# Reading a minibinder's interface with glucose-6-phosphate isomerase

A tryptophan sits on one strand of this site, offering both a broad aromatic face and a hydrogen-bond donor. It belongs to the target, glucose-6-phosphate isomerase from the Microgenomates group, and the binder is a 63-residue miniprotein that meets it with two helices. All structures and binding effects here, however believable, are computed rather than measured.

Target: MKLSLIRDLKSLRLVLKDPEAVGPDPAYWVFSEIGGLWNNITLIAPGNYNGEFPKTFGHYHETHVNEKIHVIEGKGVMLLQKRLVENGNPISEKIEEVICIKAKAGDEIIVPFEYGHSWYNTGDEPLILFDDWSAGHVPGDYKEIGRLQGMAYYITDNNGIDVLKNSNYTIVPQIKWLTVEEFSKRRLPK

Starting binder: MDKEDQLKAVKELIKAAKSVFKKYRKKFKKSDGSKESRKKISKESSKELQKEVEKILKKYDKK

Predicted complex (target, then binder):
């Protein structure tokens, strides 16, 4: 087991709804080499950033390999988004589909490679995730998420789980709220 | 780190995370419940967990 990432608040501010928010610092940790060279654990602190739940930075995958994620402990929301593609090129500001999935300990989700994603901790306990990702990341996977100040929505605590559109995106569809079971029944892209 | 030590380290990490935040949930319940108390407790709990992470990694470091 190797500590591969400490996400401090300073670096997370690029993608926060409110860059001046105070809250968990560090926000989350990533551990690699858990059961092999590329098995990872993500540990996300509970808390709040001026109304936004604690979250991962968010990223896309340029490698066309699906990712399996298992919730070990806690509860949260997985936010997935798929960019519109024009002439074979994804357009970062234009979103074709947004999916939110409420998940808890014991749940398992396969993320299709076309979807960028971020995890939110919506509980008062640590959210602990296991994943089977081994293909690595390129700087471009994070660059557009950072430039656009996050994903197309912020997930907020407003008498329950609520959402706010990120105005840096030009096309943002309504969120599809799916259960883990409903999402698992969707066909994987060919 | 060998496979047995990796499993022990993962189990200790999960236990430490749960223990730290159980302590800070109790601290939160004894507080006034304000936004200011939540921010302070949240920041302190993450700092305490970081110390536990460092202890676990040091314990299982086989350089």
């Amino acid at each position: 087991m190797k500590l591969s990432l400490i996400r401090d608040l300073k670096s997370l501010r690029l993608v926060l709804k409110d860059p001046e928010a105070v809250g968990p610092d560090p926000a989350y940790w990533v551990f690699s080499e858990i059961g092999g060279l590329w098995n990872n654990i993500t540990l996300i602190a509970p808390g709040n950033y001026n109304g936004e739940f604690p979250k991962t930075f968010g990223h896309y995958h340029e490698t066309h390999v699906n990712e399996k994620i298992h919730v070990i402990e806690g509860k949260g929301v997985m936010l997935l988004q798929k960019r519109l593609v024009e002439n074979g090129n994804p357009i970062s500001e234009k979103i074709e589909e947004v999916i939110c999935i409420k998940a808890k300990a014991g749940d398992e989700i396969i993320v299709p490679f076309e979807y960028g994603h971020s995890w939110y901790n919506t509980g008062d306990e640590p959210l602990i995730l296991f994943d089977d990702w081994s293909a690595g990341h390129v700087p471009g996977d994070y660059k557009e998420i950072g430039r656009l100040q996050g994903m197309a929505y912020y997930i907020t605590d407003n008498n329950g789980i609520d959402v706010l559109k990120n105005s840096n995106y030009t096309i943002v569809p309504q969120i599809k709220w799916l259960t883990v079971e409903e999402f698992s029944k969707r066909r994987l892209p060919k | 780190m060998d496979k047995e030590d990796q499993l022990k380290a993962v189990k200790e990490l999960i236990k430490a995370a749960k223990s730290v935040f159980k302590k800070y949930r109790k601290k939160f319940k004894k507080s006034d419940g304000s936004k200011e108390s939540r921010k302070k407790i949240s920041k302190e709990s993450s700092k305490e967990l970081q110390k536990e992470v460092e202890k676990i990694l040091k314990k299982y470091d086989k350089k």

Every swap is in the binder. Each mutant is compared with the template, the best design so far.

## R25N+Q50W

What follows from asparagine in helix 1 and tryptophan in helix 2?

Prediction: The mutant ranks far worse. N25 trades a salt bridge with target E125 for a hydrogen bond to the D124 backbone. W50 reaches target L3 and I6 but gives up P26 and the hydrogen bond to W29. Either loss could be responsible.

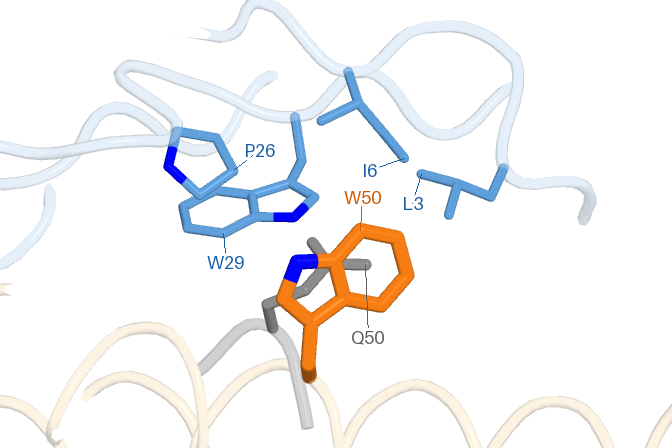
Q50W beside target L3, I6, P26 and W29, with the old side chain gray, the new one orange and target residues blue. Throughout, dashed lines are the polar contacts of just the one model drawn; the text counts only contacts that most of the models share.

## S45A+Q50N

How do two smaller side chains fare in helix 2?

Prediction: Predicted binding is essentially unchanged. Neither serine nor alanine at 45 steadily touches the target. N50 loses glutamine's packing against target P26 and W29, yet its amide still hydrogen-bonds to W29, which may be what matters.

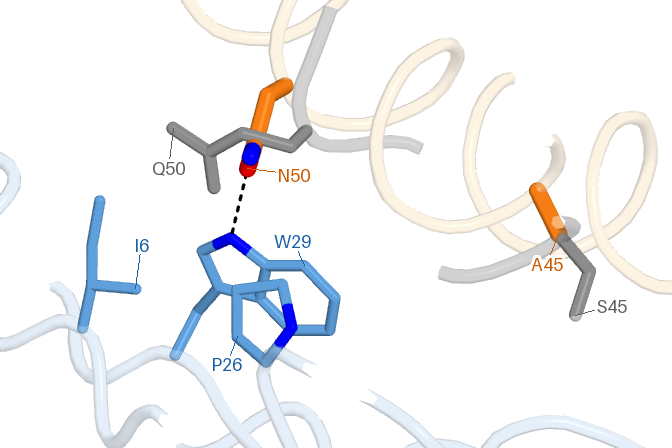
S45A+Q50N with target I6, P26 and W29.

## L13K+K47E

What happens with lysine in mid-helix 1 and a charge reversal in helix 2?

Prediction: The effect is strongly negative, and no reliable binding pose emerges. L13 rests against target M1, F31 and L43, whereas K47 only grazes D25. A charge in that hydrophobic patch is the likelier culprit, though the swaps are not separated.

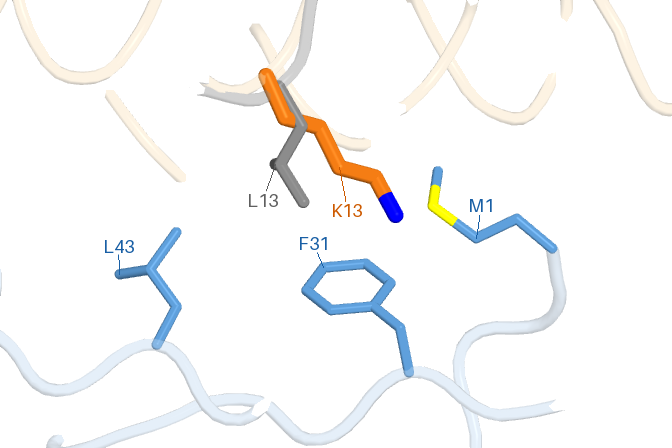
L13K, overlaid on the earlier design's pose, with target M1, F31 and L43.

## S46I

How does isoleucine compare with serine in helix 2?

Prediction: It ranks far worse, and the binder cannot be placed with confidence. S46 lies against the target's P24, D25 and P26 loop and hydrogen-bonds to the P26 backbone. Isoleucine has no hydroxyl, and its branched bulk probably crowds the loop.

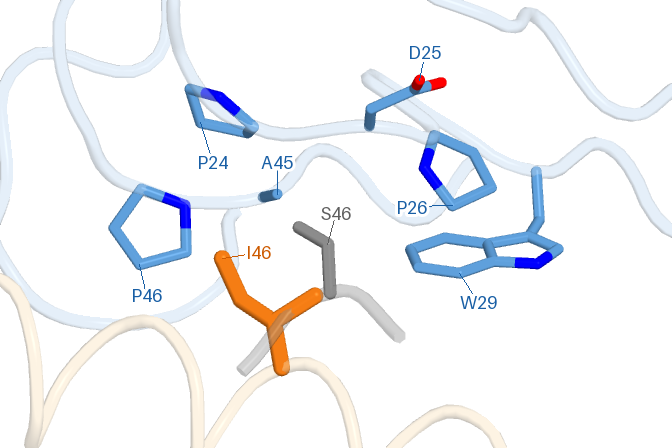
S46I with target P24, D25, P26, W29, A45 and P46.

## I14M

What does an unbranched side chain do at this helix 1 position?

Prediction: The mutant is a poorer predicted binder. Both residues touch target I128, so the local contact does not explain it. Elsewhere, binder M1 and A9 lose touch with target M1, suggesting that flexible methionine seats the helix differently.

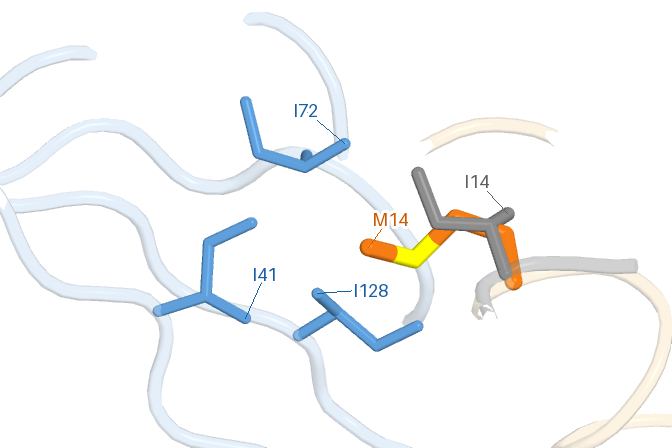
I14M with target I41, I72 and I128.

## A9E

What comes of an acidic residue early in helix 1?

Prediction: Predicted binding is improved. Alanine simply touches target M1; glutamate keeps that contact and hydrogen-bonds to its backbone, plausibly anchoring the start of the target chain. Binder V10 also gains target F130, while Q6 loses its bond to the E33 backbone. A9E joins the template.

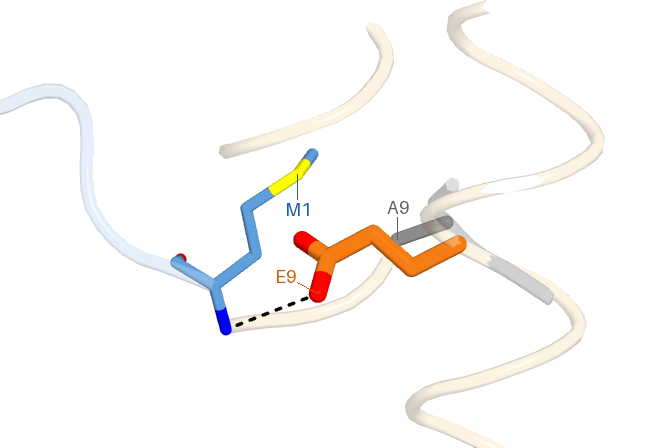
A9E beside target M1.

## Q50N

What does this helix 2 swap do alone, on the new template?

Prediction: It ranks about the same. Asparagine, like glutamine, touches and hydrogen-bonds to target W29, so either amide length seems to serve. The template keeps Q50.

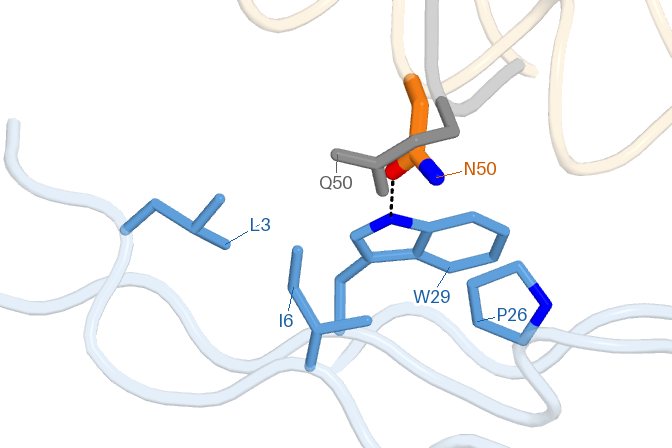
Q50N with target L3, I6, P26 and W29.

## L13V

How does a shorter hydrophobic residue fare in mid-helix 1?

Prediction: The mutant is predicted to bind far worse. In this template, leucine spans target M1, F31, I41 and L43. Valine reaches only M1 and F31, probably leaving the patch underfilled. Binder S46 also loses its bond to the target P26 backbone.

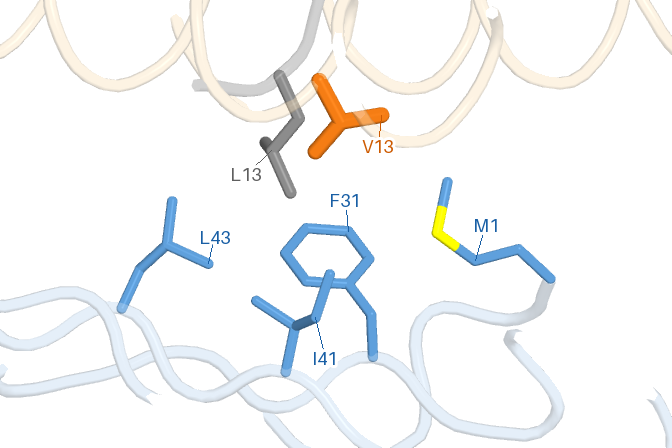
L13V with target M1, F31, I41 and L43.

## L13F

And an aromatic ring at the same position?

Prediction: This too ranks far worse. Phenylalanine keeps target F31 and L43 but loses M1 and I41, and binder E9 no longer bonds to the target M1 backbone. With smaller and larger residues both costly, the patch appears to select for leucine's shape.

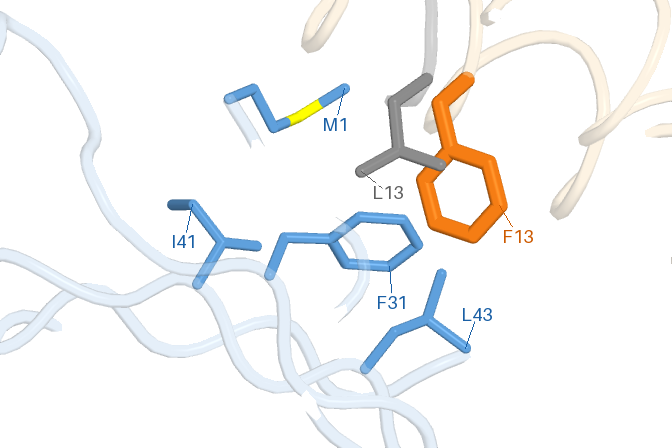
L13F with target M1, F31, I41 and L43.

## V10L

What does one more carbon do here in helix 1?

Prediction: Predicted binding is reduced. Valine touches target I41 and F130, leucine only I41. In helix 2, S46 loses its bond to the target P26 backbone and L49 leaves L43, so the longer side chain may shift the whole binder.

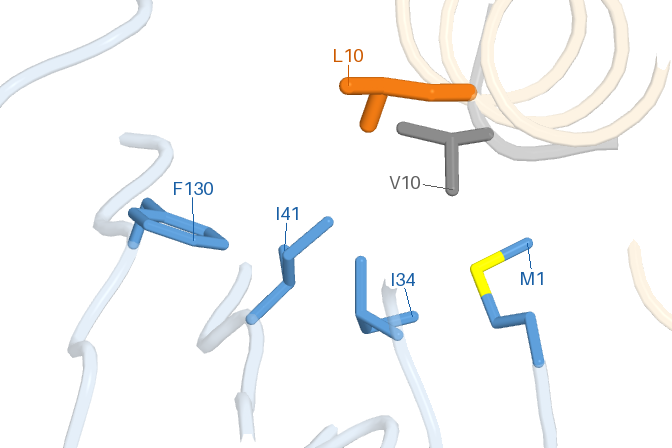
V10L with target M1, I34, I41 and F130.

## E9Q+V10T

How do two neighbouring swaps of similar size in helix 1 fare?

Prediction: The mutant ranks worse, though its contacts are preserved and do not show why. Q9 still bonds to the target M1 backbone, and T10 still touches I41 and F130. Losing the charge at 9, or placing a hydroxyl against hydrophobic residues at 10, could be the cost.

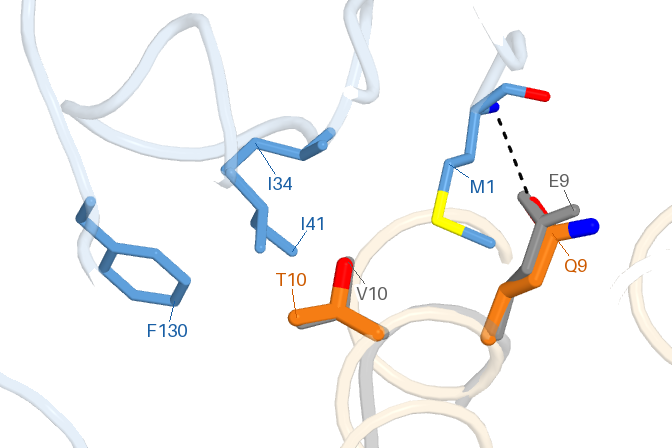
E9Q+V10T with target M1, I34, I41 and F130.

## I14V+K43E

What results from valine in helix 1 and a charge reversal in helix 2?

Prediction: The effect is negative. V14 retains target I128 but loses the template's contact with F130. Lysine and glutamate at 43 both merely brush target G23 and D25. Lost packing is a plausible cause, but an acid near D25 may also contribute.

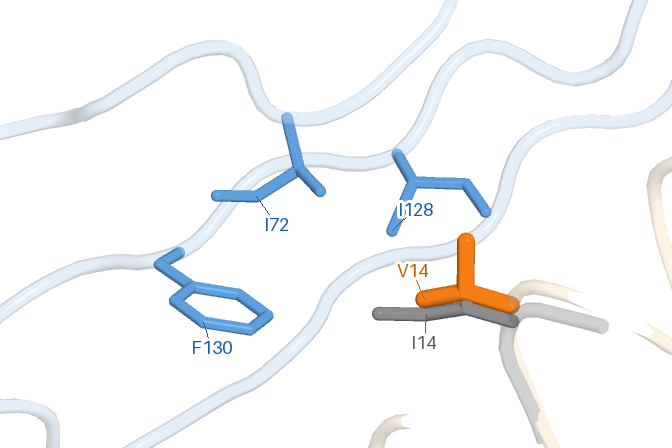
I14V with target I72, I128 and F130.

## E9P+A17Y

What do proline and tyrosine do together in helix 1?

Prediction: The mutant is a far poorer predicted binder. Y17 keeps alanine's contacts with target L43 and P126, adds W29, and hydrogen-bonds to the L43 and A45 backbones. However, P9 loses the bond to target M1, and binder S46 leaves target D25 and P26. Proline may disturb the helix, or tyrosine may wedge the surfaces apart; added contacts alone guarantee nothing.

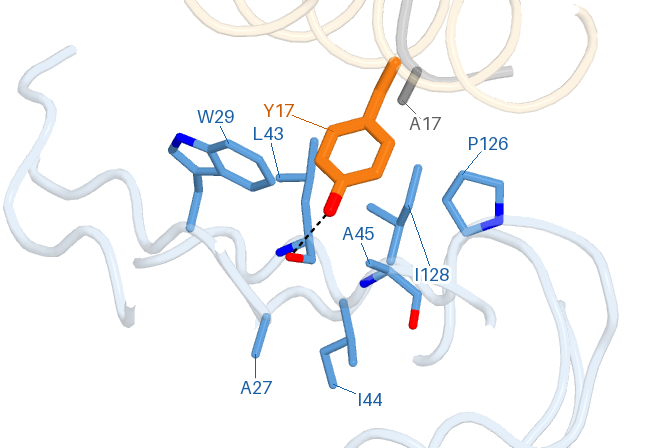
A17Y with target A27, W29, L43, I44, A45, P126 and I128.

## K18R+F21I

What if both swaps late in helix 1 keep their chemical class?

Prediction: The mutant ranks far worse, with no dependable pose. In the template, K18 forms a salt bridge with target E73, and F21 lies against A45, P46 and P126. Arginine keeps the charge, so losing a flat ring suited to prolines seems the likelier cause, though neither swap is tested alone.

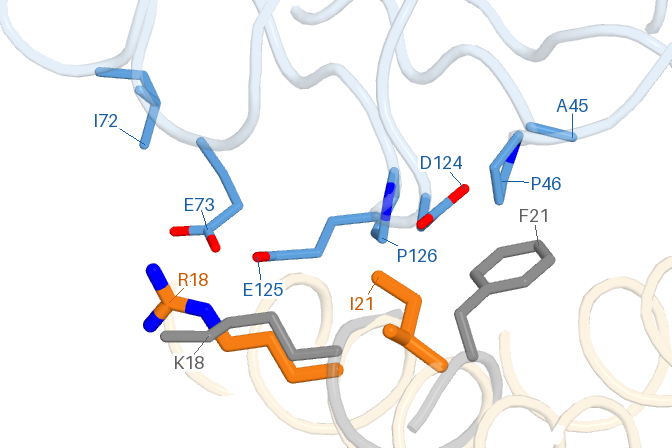
K18R+F21I, overlaid on the earlier design's pose, with target A45, P46, I72, E73, D124, E125 and P126.

## R38Y+V53I

How do tyrosine and isoleucine fare at separate spots along helix 2?

Prediction: The mutant is predicted to bind better. R38 has no lasting target contact, whereas Y38 lies against V22, G23 and N48 and hydrogen-bonds to the N48 backbone. I53 keeps valine's contact with target F31 and adds W29. Binder S42 also gains a bond to the target G23 backbone. Both swaps plausibly fill unused space, but their shares are unknown. Both join the template.

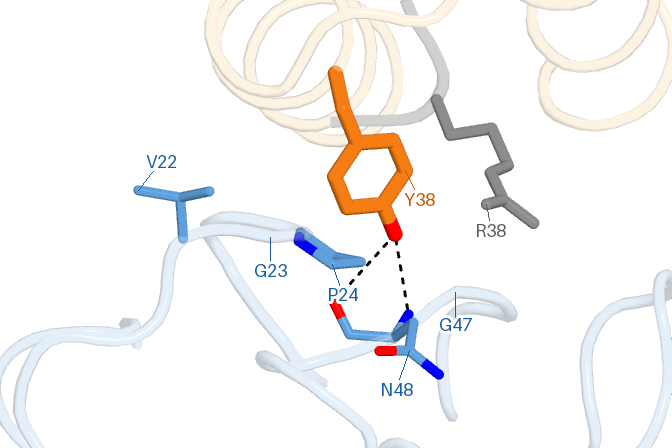
R38Y with target V22, G23, P24, G47 and N48.

## The resulting design

The best design carries A9E+R38Y+V53I. It ranks far better than the start, and its interface is predicted with confidence.

Final binder: MDKEDQLKEVKELIKAAKSVFKKYRKKFKKSDGSKESYKKISKESSKELQKEIEKILKKYDKK

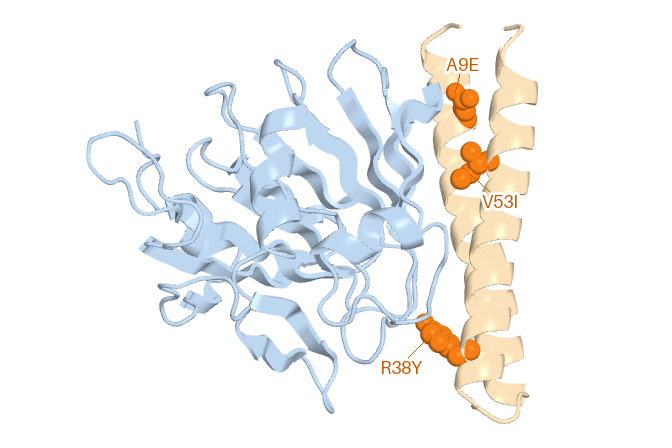
The final complex, with the target pale blue, the binder pale orange and side chains that differ from the start as orange spheres.

## What this target wants

The predictions favor closely fitted hydrophobic side chains on the target's strands: binder L13 against F31, I41 and L43, with V10 beside I41 and I14 beside I128. On less direct evidence, they favor F21 against the target's prolines, and L49 and I53 near W29.

Around that core, they favor hydrogen bonds to the target's loop backbone: E9 to M1, a small S46 to P26, and Y38, tested only alongside I53, to N48. Either glutamine or asparagine at 50 serves target W29. Binder K18 and R25 pair with target E73 and E125, although neither salt bridge is tested alone.

The predictions argue against resizing 13, lengthening 10, methionine at 14 and branched bulk at 46. Paired swaps also suggest caution with charge at 13, proline at 9, large rings at 17 or 50, and removing the ring at 21.